# Mutating a minibinder against a DUF2693 protein

The target is a DUF2693 domain-containing protein from Rikenellaceae.

Target sequence: MKRNDLQMIMRRAWTIARTTGKTFNICLVKAWSLYRLTQRMRAGVVRFAYEKADGTLRRAAGTLHEVAATIKGTGRPNDALTIRYYDVEADGWRSFKVENFVTVY

Starting binder: DRMFAEIIELMLEYARELGPRPYRRQARKVRAYRRRDARLTDPAEKKALFGRLINQLGQVVPDHFNQ

Modelled complex:
Amino acid sequence: MKRNDLQMIMRRAWTIARTTGKTFNICLVKAWSLYRLTQRMRAGVVRFAYEKADGTLRRAAGTLHEVAATIKGTGRPNDALTIRYYDVEADGWRSFKVENFVTVY
Amino acid sequence: DRMFAEIIELMLEYARELGPRPYRRQARKVRAYRRRDARLTDPAEKKALFGRLINQLGQVVPDHFNQ
């Protein structure tokens, strides 16, 4: 694992801790899960769940693998605040805040 | 183990960016952790001790993470 990957994991853990008030070790575990999610999405389609802004659950089939620039302006790398992914069922780019992540299936 | 050491070193780097006083505080906690960890043999106890350290170190955030 590269140092830049570890730095992103730490930044995400901090984002989650700041927004949720949970202890840092719990936030670090979630940030690690998000790192694994993005690595798996670079290899293919992954099924996962997160809370939408309105509090309801979204079950997504997302990928970062060989995605064409079919939606302009959405190919930005993921950051410490949000995860961007191509939703294969919606045929479009979506994002969610790191603190709203729930699980991978 | 190796991953734990990398996390600790990165968190100490963050503390150093804030100044010598925050660094000394965090470094003291790391030294205490290392002494206690060296006496443990049970992996579950080592993991719990690491988790407590990380919670303590995580109380200090570099200002640039607040952007």
């Amino acid at each position: 694992m590269k140092r830049n990957d570890l730095q992103m994991i730490m930044r995400r853990a901090w984002t989650i801790a700041r927004t949720t008030g949970k202890t840092f070790n719990i936030c670090l575990v979630k940030a690690w899960s998000l790192y694994r999610l993005t690595q798996r999405m670079r290899a293919g389609v992954v099924r996962f769940a997160y809370e939408k802004a309105d509090g309801t659950l979204r079950r997504a089939a997302g990928t970062l693998h060989e995605v064409a620039a079919t939606i302009k302006g959405t190919g930005r790398p993921n950051d410490a605040l949000t995860i961007r992914y191509y939703d294969v069922e919606a045929d479009g780019w979506r994002s969610f805040k790191v603190e709203n992540f729930v699980t991978v299936y | 183990d190796r991953m734990f050491a990398e996390i600790i070193e990165l968190m100490l780097e963050y503390a150093r960016e804030l100044g010598p006083r925050p660094y000394r505080r965090q470094a003291r906690k790391v030294r205490a952790y290392r002494r206690r960890d060296a006496r443990l043999t049970d992996p579950a106890e080592k993991k719990a001790l690491f988790g407590r350290l990380i919670n303590q170190l995580g109380q200090v955030v570099p200002d640039h993470f607040n952007q």

All structures and binding effects here are computed, and however reasonable they look, none has been measured.

## 1. L10F

L10F, in binder helix 1, gives a predicted gain. The leucine touches target L6 and Q7, whereas the phenylalanine lies among M1, L6, I9, M10, L28 and W32, suggesting that the ring fills this hydrophobic patch better.

The pose also shifts. Binder E6 now meets target W32 and forms a salt bridge with R36, binder I7 trades target M10 for L28, and binder E13 loses its salt bridge to target R3. L10F is carried forward.

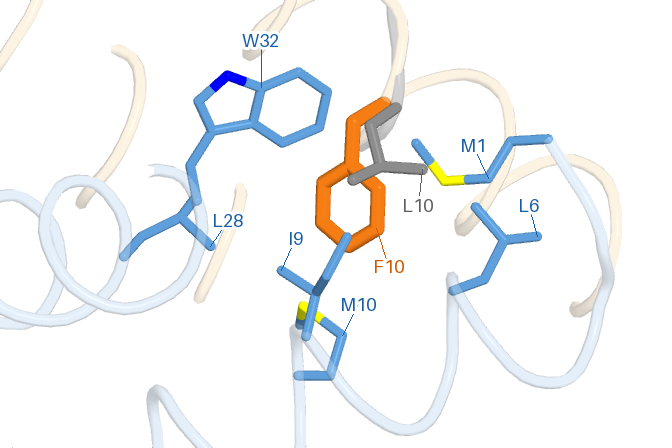
L10F near target M1, L6, I9, M10, L28 and W32, with the old binder overlaid on the new pose (old side chain gray, new orange, target blue). The close-ups each come from a single predicted structure, whose polar contacts are dashed; the description keeps to bonds found in a majority of the models.

## 2. Y14F

Y14F, also in helix 1, is expected to reduce affinity sharply. The tyrosine rests against target M10, but the variant has no reliable modelled placement. Only the hydroxyl is removed, so it presumably matters, although the contacts don't show why.

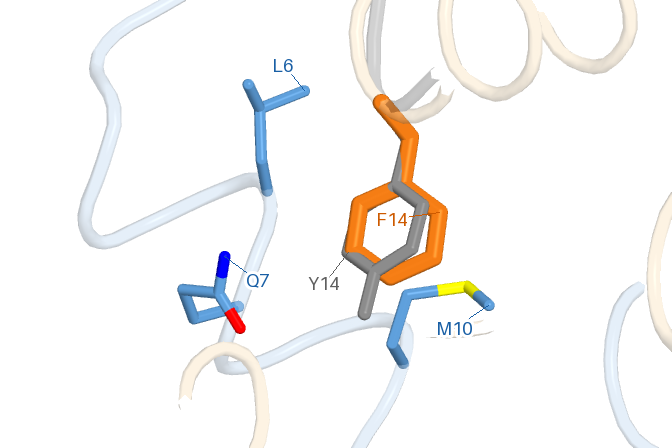
Y14F overlaid on the earlier pose, beside target L6, Q7 and M10.

## 3. L57F

With L57F in helix 3, computed binding goes up substantially. The leucine has no consistent target contact, while the phenylalanine reaches target M10, probably extending the hydrophobic interface.

Elsewhere, binder E6 gains a hydrogen bond to target W32, and binder Y14 reaches target L6. Binder M11 loses contact with target L28, and binder N55 loses a hydrogen bond to target N25. The best design so far now carries L10F and L57F.

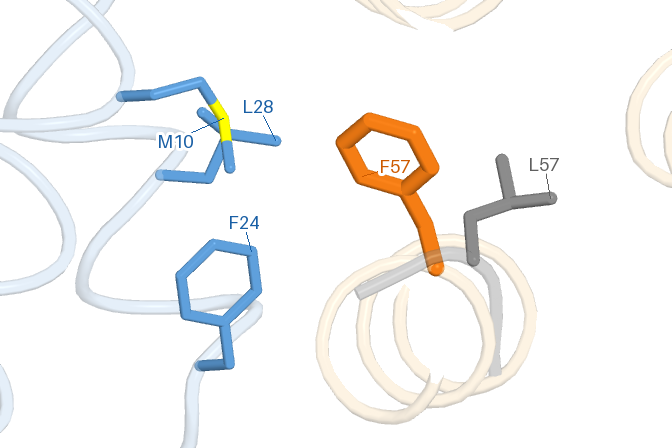
L57F with target M10, F24 and L28.

## 4. E13M

The helix 1 variant E13M is predicted to bind more weakly. Glutamate touches target L6, and methionine keeps that contact while adding target M1. The contacts don't explain the loss, but they show that extra nonpolar contact need not help. E13 stays.

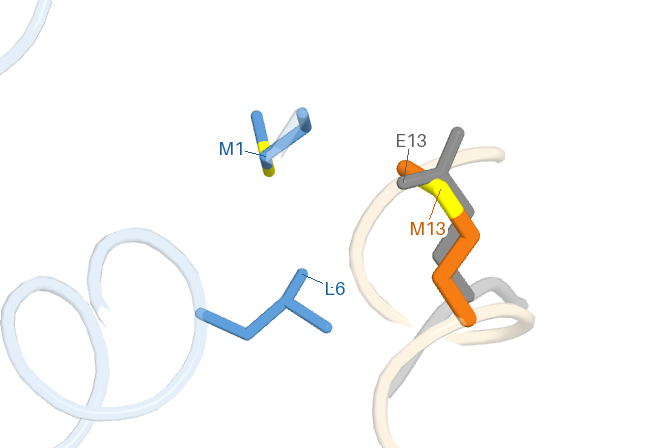
E13M beside target M1 and L6.

## 5. I7L, Y14F and F65V

Combining I7L and Y14F in helix 1 with F65V in helix 3 brings a large predicted loss. Binder position 7 keeps target L28 and W32 but loses V29, and position 14 adds target Q7 to L6 and M10. Binder F65 leans on target R11, whereas valine only grazes Q7 and R11. Y14F is a reasonable suspect given variant 2, though the other mutations may contribute.

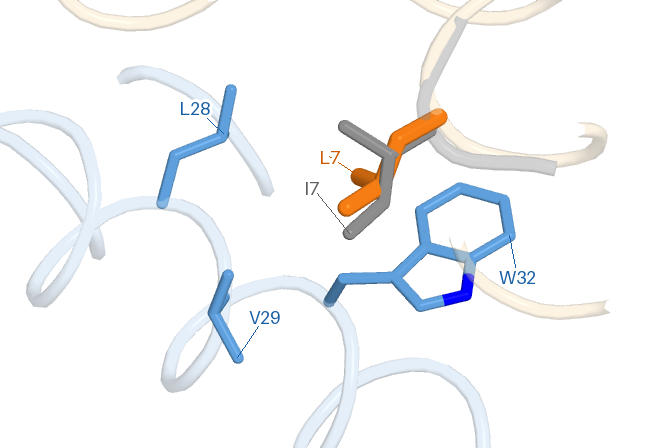
I7L with target L28, V29 and W32.

## 6. E13V, D63M and F65W

Computed binding goes down steeply with E13V, D63M and F65W together. Binder position 13 still touches target L6, and position 63, in helix 3, has no lasting target contact as either residue. Position 65 switches from target R11 to W14, while binder F10 loses target L28. That disturbance of the hydrophobic patch may matter, but it can't be assigned to one mutation.

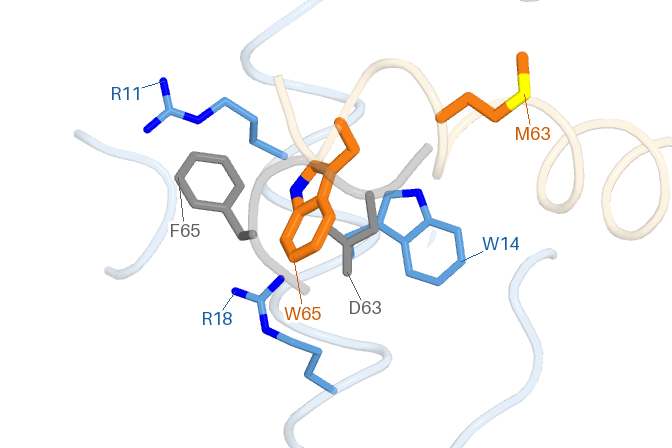
F65W and D63M with target R11, W14 and R18, the old binder overlaid on the new pose.

## 7. F65I

F65I leaves predicted binding about the same. Isoleucine gives up the ring's contact with target R11 and finds no steady replacement, which suggests that this contact contributes little. The best design so far keeps F65.

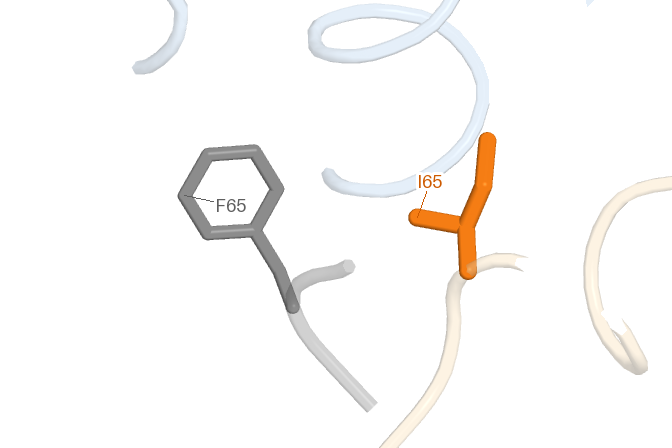
F65I with the old binder overlaid on the new pose and no target residue near enough to draw.

## 8. E17G, G51N and F65W

E17G in helix 1, together with G51N and F65W in helix 3, is expected to reduce affinity greatly. Beforehand, binder E17 forms a salt bridge with target R3, while G51 brushes target N25 and F65 meets target R11. Afterwards the binder can't be placed with confidence. Glycine removes the charge and may destabilize the helix, but its effect isn't isolated.

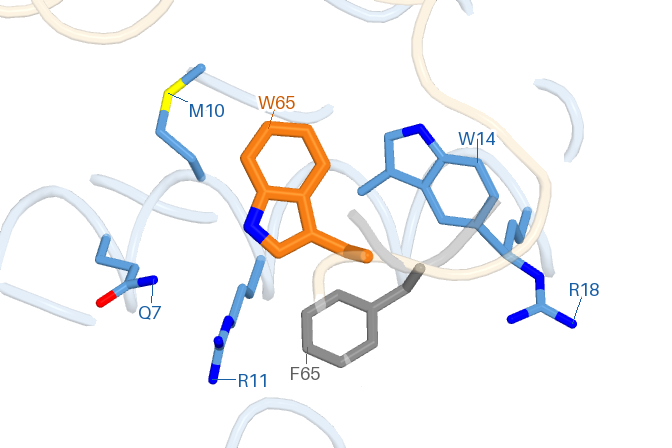
F65W with target Q7, M10, R11, W14 and R18.

## 9. F10M, E17Y and F65W

A variant carrying F10M, E17Y and F65W is predicted to bind much more weakly. Methionine at binder position 10 reaches the same target residues as the ring. Y17 touches target R3 without the salt bridge, and W65 leaves target R11 to skim W14 and R18. Binder M11 regains target L28.

A flexible methionine may fill the patch less snugly than phenylalanine. However, F65W also appears in variants 6 and 8, so the cause remains open.

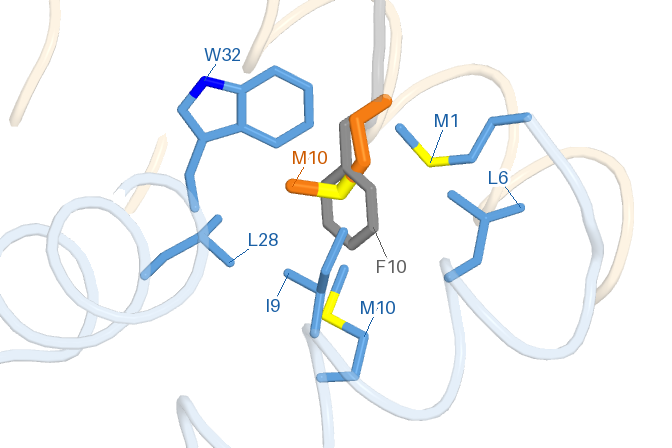
Binder F10M among target M1, L6, I9, M10, L28 and W32.

## 10. E13L, Q26M and P62M

E13L, Q26M and P62M, in helices 1, 2 and 3 respectively, are together expected to enhance affinity. Leucine keeps position 13 against target L6, and position 26 has no stable target contact before or after. M62 reaches target W14, where proline had no steady partner.

Binder M11 picks up target L28, F57 adds target F24, and G51 gains a backbone hydrogen bond to target N25. Lost are the hydrogen bonds from binder E6 to target W32 and from binder N55 to the target F24 backbone, along with binder F65's contact with target R11.

Better nonpolar packing is a plausible reason, though no single mutation can take the credit. All three join the best design so far.

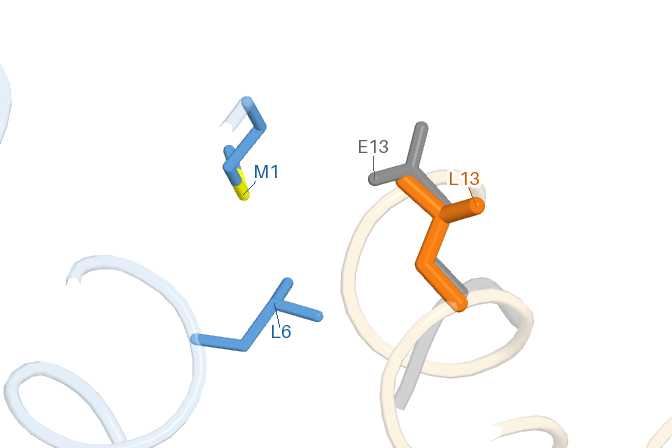
E13L beside target M1 and L6.

## 11. E6S, L13W and M62E

The combination of E6S, L13W and M62E produces a large predicted loss. No dependable pose emerges, so only the old contacts offer clues. In helix 1, serine can't reproduce E6's salt bridge to target R36 and may not reach W32, while tryptophan may crowd target L6. Glutamate at binder position 62 puts a charge where methionine met target W14. Any of these could contribute.

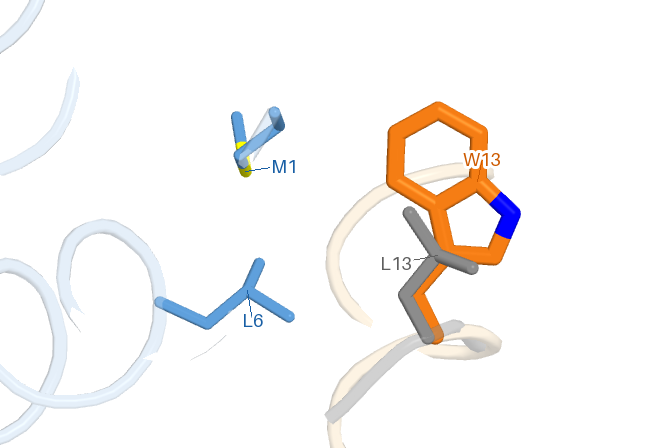
L13W with target M1 and L6.

## 12. I54V

Computed binding hardly moves with I54V in helix 3. Both side chains contact target F24, N25 and L28, so the smaller branched residue seems sufficient. Binder V61 replaces M62 against target W14, and binder G51 loses its hydrogen bond to target N25. I54 is retained.

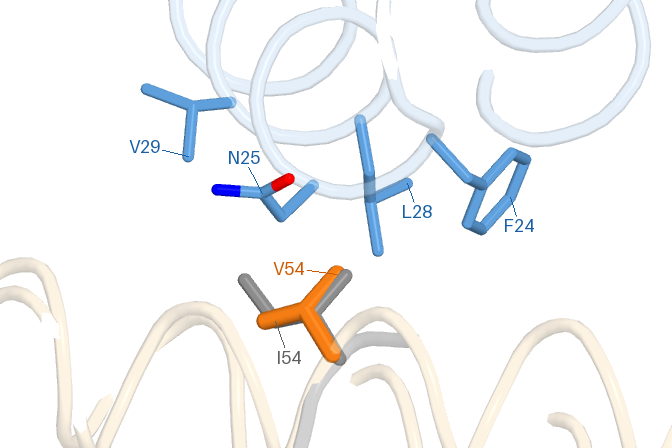
I54V near target F24, N25, L28 and V29.

## 13. E17F

E17F makes no appreciable difference to predicted affinity. The salt bridge to target R3 gives way to ring contacts with R3 and Q7, which may compensate for it. Binder N55 gains a hydrogen bond to target N25 as binder G51 loses its own. The mutation is not kept.

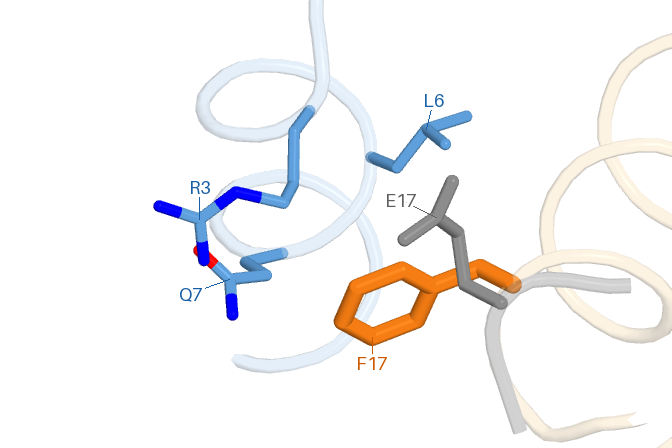
E17F with target R3, L6 and Q7.

## 14. M3I, F10M and M11E

With M3I, F10M and M11E, all in helix 1, computed binding goes down sharply. In the best design so far, M3 lightly touches target V29 and W32, F10 fills the hydrophobic patch, and M11 meets target L28. The variant has no trustworthy pose. Losing the ring and placing a charge beside target L28 are both plausible causes, but they can't be separated here.

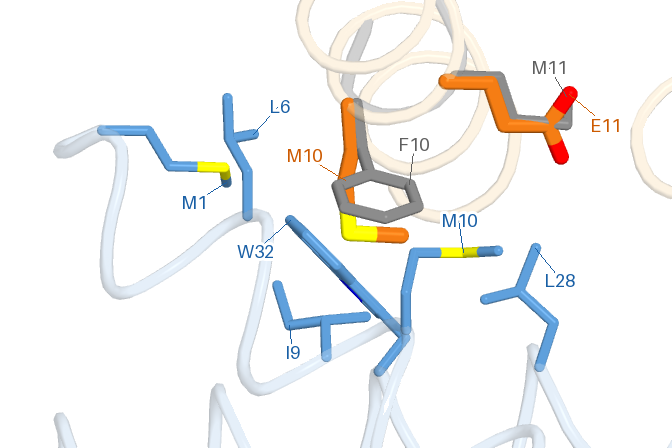
F10M and M11E overlaid on the earlier pose, with target M1, L6, I9, M10, L28 and W32.

## 15. E17Y

E17Y alone is predicted to bind about as tightly as the best design so far. Tyrosine loses the salt bridge but lies against target R3 and hydrogen bonds to Q7, apparently an even trade. This points toward F10M or F65W as the trouble in variant 9, although the surrounding sequence has since changed. E17 stays.

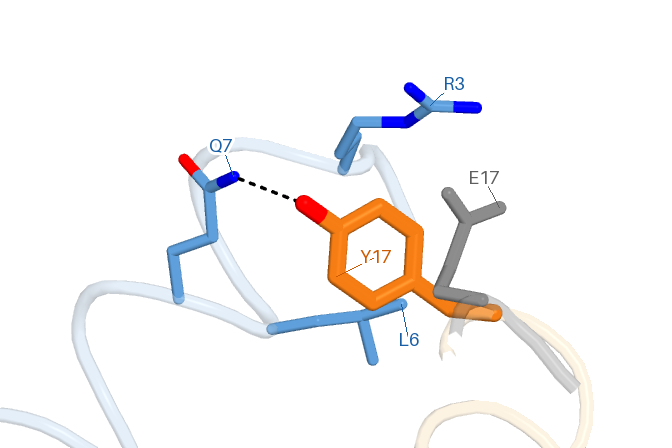
E17Y beside target R3, L6 and Q7.

## 16. G51R

Predicted affinity is essentially unchanged by G51R in helix 3. Glycine's backbone hydrogen bond to target N25 is replaced by arginine resting against that residue, and binder N55 gains a hydrogen bond to it. There appears to be room for a long side chain but little benefit, and G51 remains.

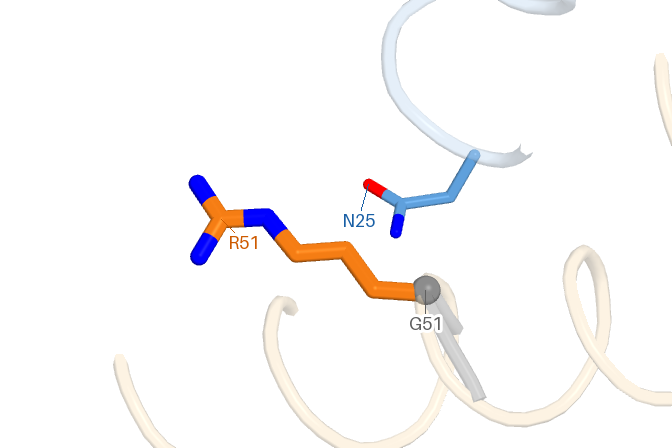
G51R next to target N25.

## 17. F10L

F10L, which restores the starting residue, gives a large predicted loss. Leucine still touches target L6, I9 and L28 but no longer reaches M10 or W32. Binder V61 also loses target M10, and binder G51 loses its hydrogen bond to target N25. As in variant 1, the ring seems to span the patch in a way leucine can't.

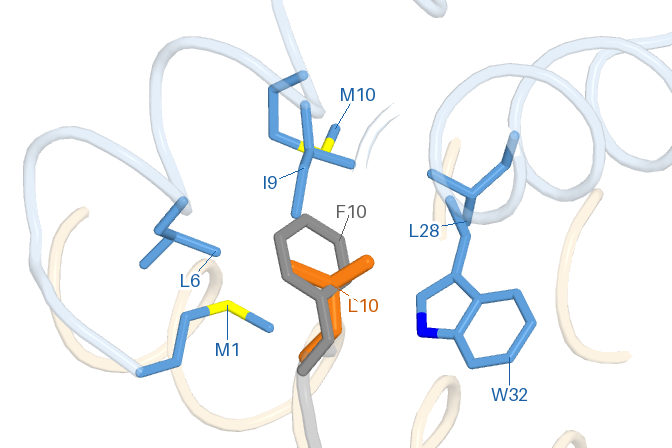
F10L among target M1, L6, I9, M10, L28 and W32.

## The final design and what the target wants

The best design overall is variant 10, carrying L10F, E13L, Q26M, L57F and P62M. It is predicted to bind much more tightly than the starting binder, and its interface is modelled with confidence.

Final sequence: DRMFAEIIEFMLLYARELGPRPYRRMARKVRAYRRRDARLTDPAEKKALFGRLINQFGQVVMDHFNQ

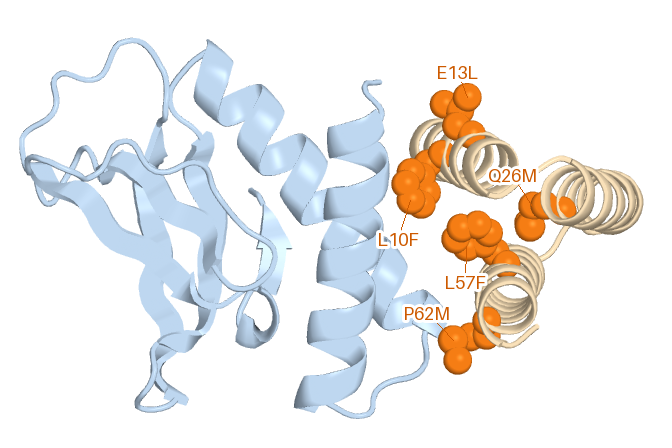
The final complex, with the target pale blue, the binder pale orange and side chains that differ from the start as orange spheres.

The predictions favor a hydrophobic face on binder helices 1 and 3, built around two phenylalanines that are each supported by single mutations. F10 spans target L6, I9, M10, L28 and W32, while F57 covers target M10, F24 and L28. Binder position 14, against target L6 and M10, strongly favors tyrosine over phenylalanine.

Around these, the favored design has nonpolar side chains: I7 on target W32, M11 on target L28, V61 on target M10, and isoleucine or valine at position 54 on target F24, N25 and L28. Binder L13 and M62, against target L6 and W14 respectively, are supported only as part of a combination.

Among the polar contacts, binder E6 pairs with target R36 and binder N55 hydrogen bonds to the target N25 backbone, though neither is tested alone. The salt bridge from binder E17 to target R3 can be traded for aromatic contact, and G51R and F65I are each tolerated.

The predictions argue against leucine at binder position 10 or 57, removing the Y14 hydroxyl, and methionine at position 13. F10M, F65W, glycine at position 17 and acidic residues at position 11 or 62 also call for caution, although their predicted losses all come in combination with other mutations.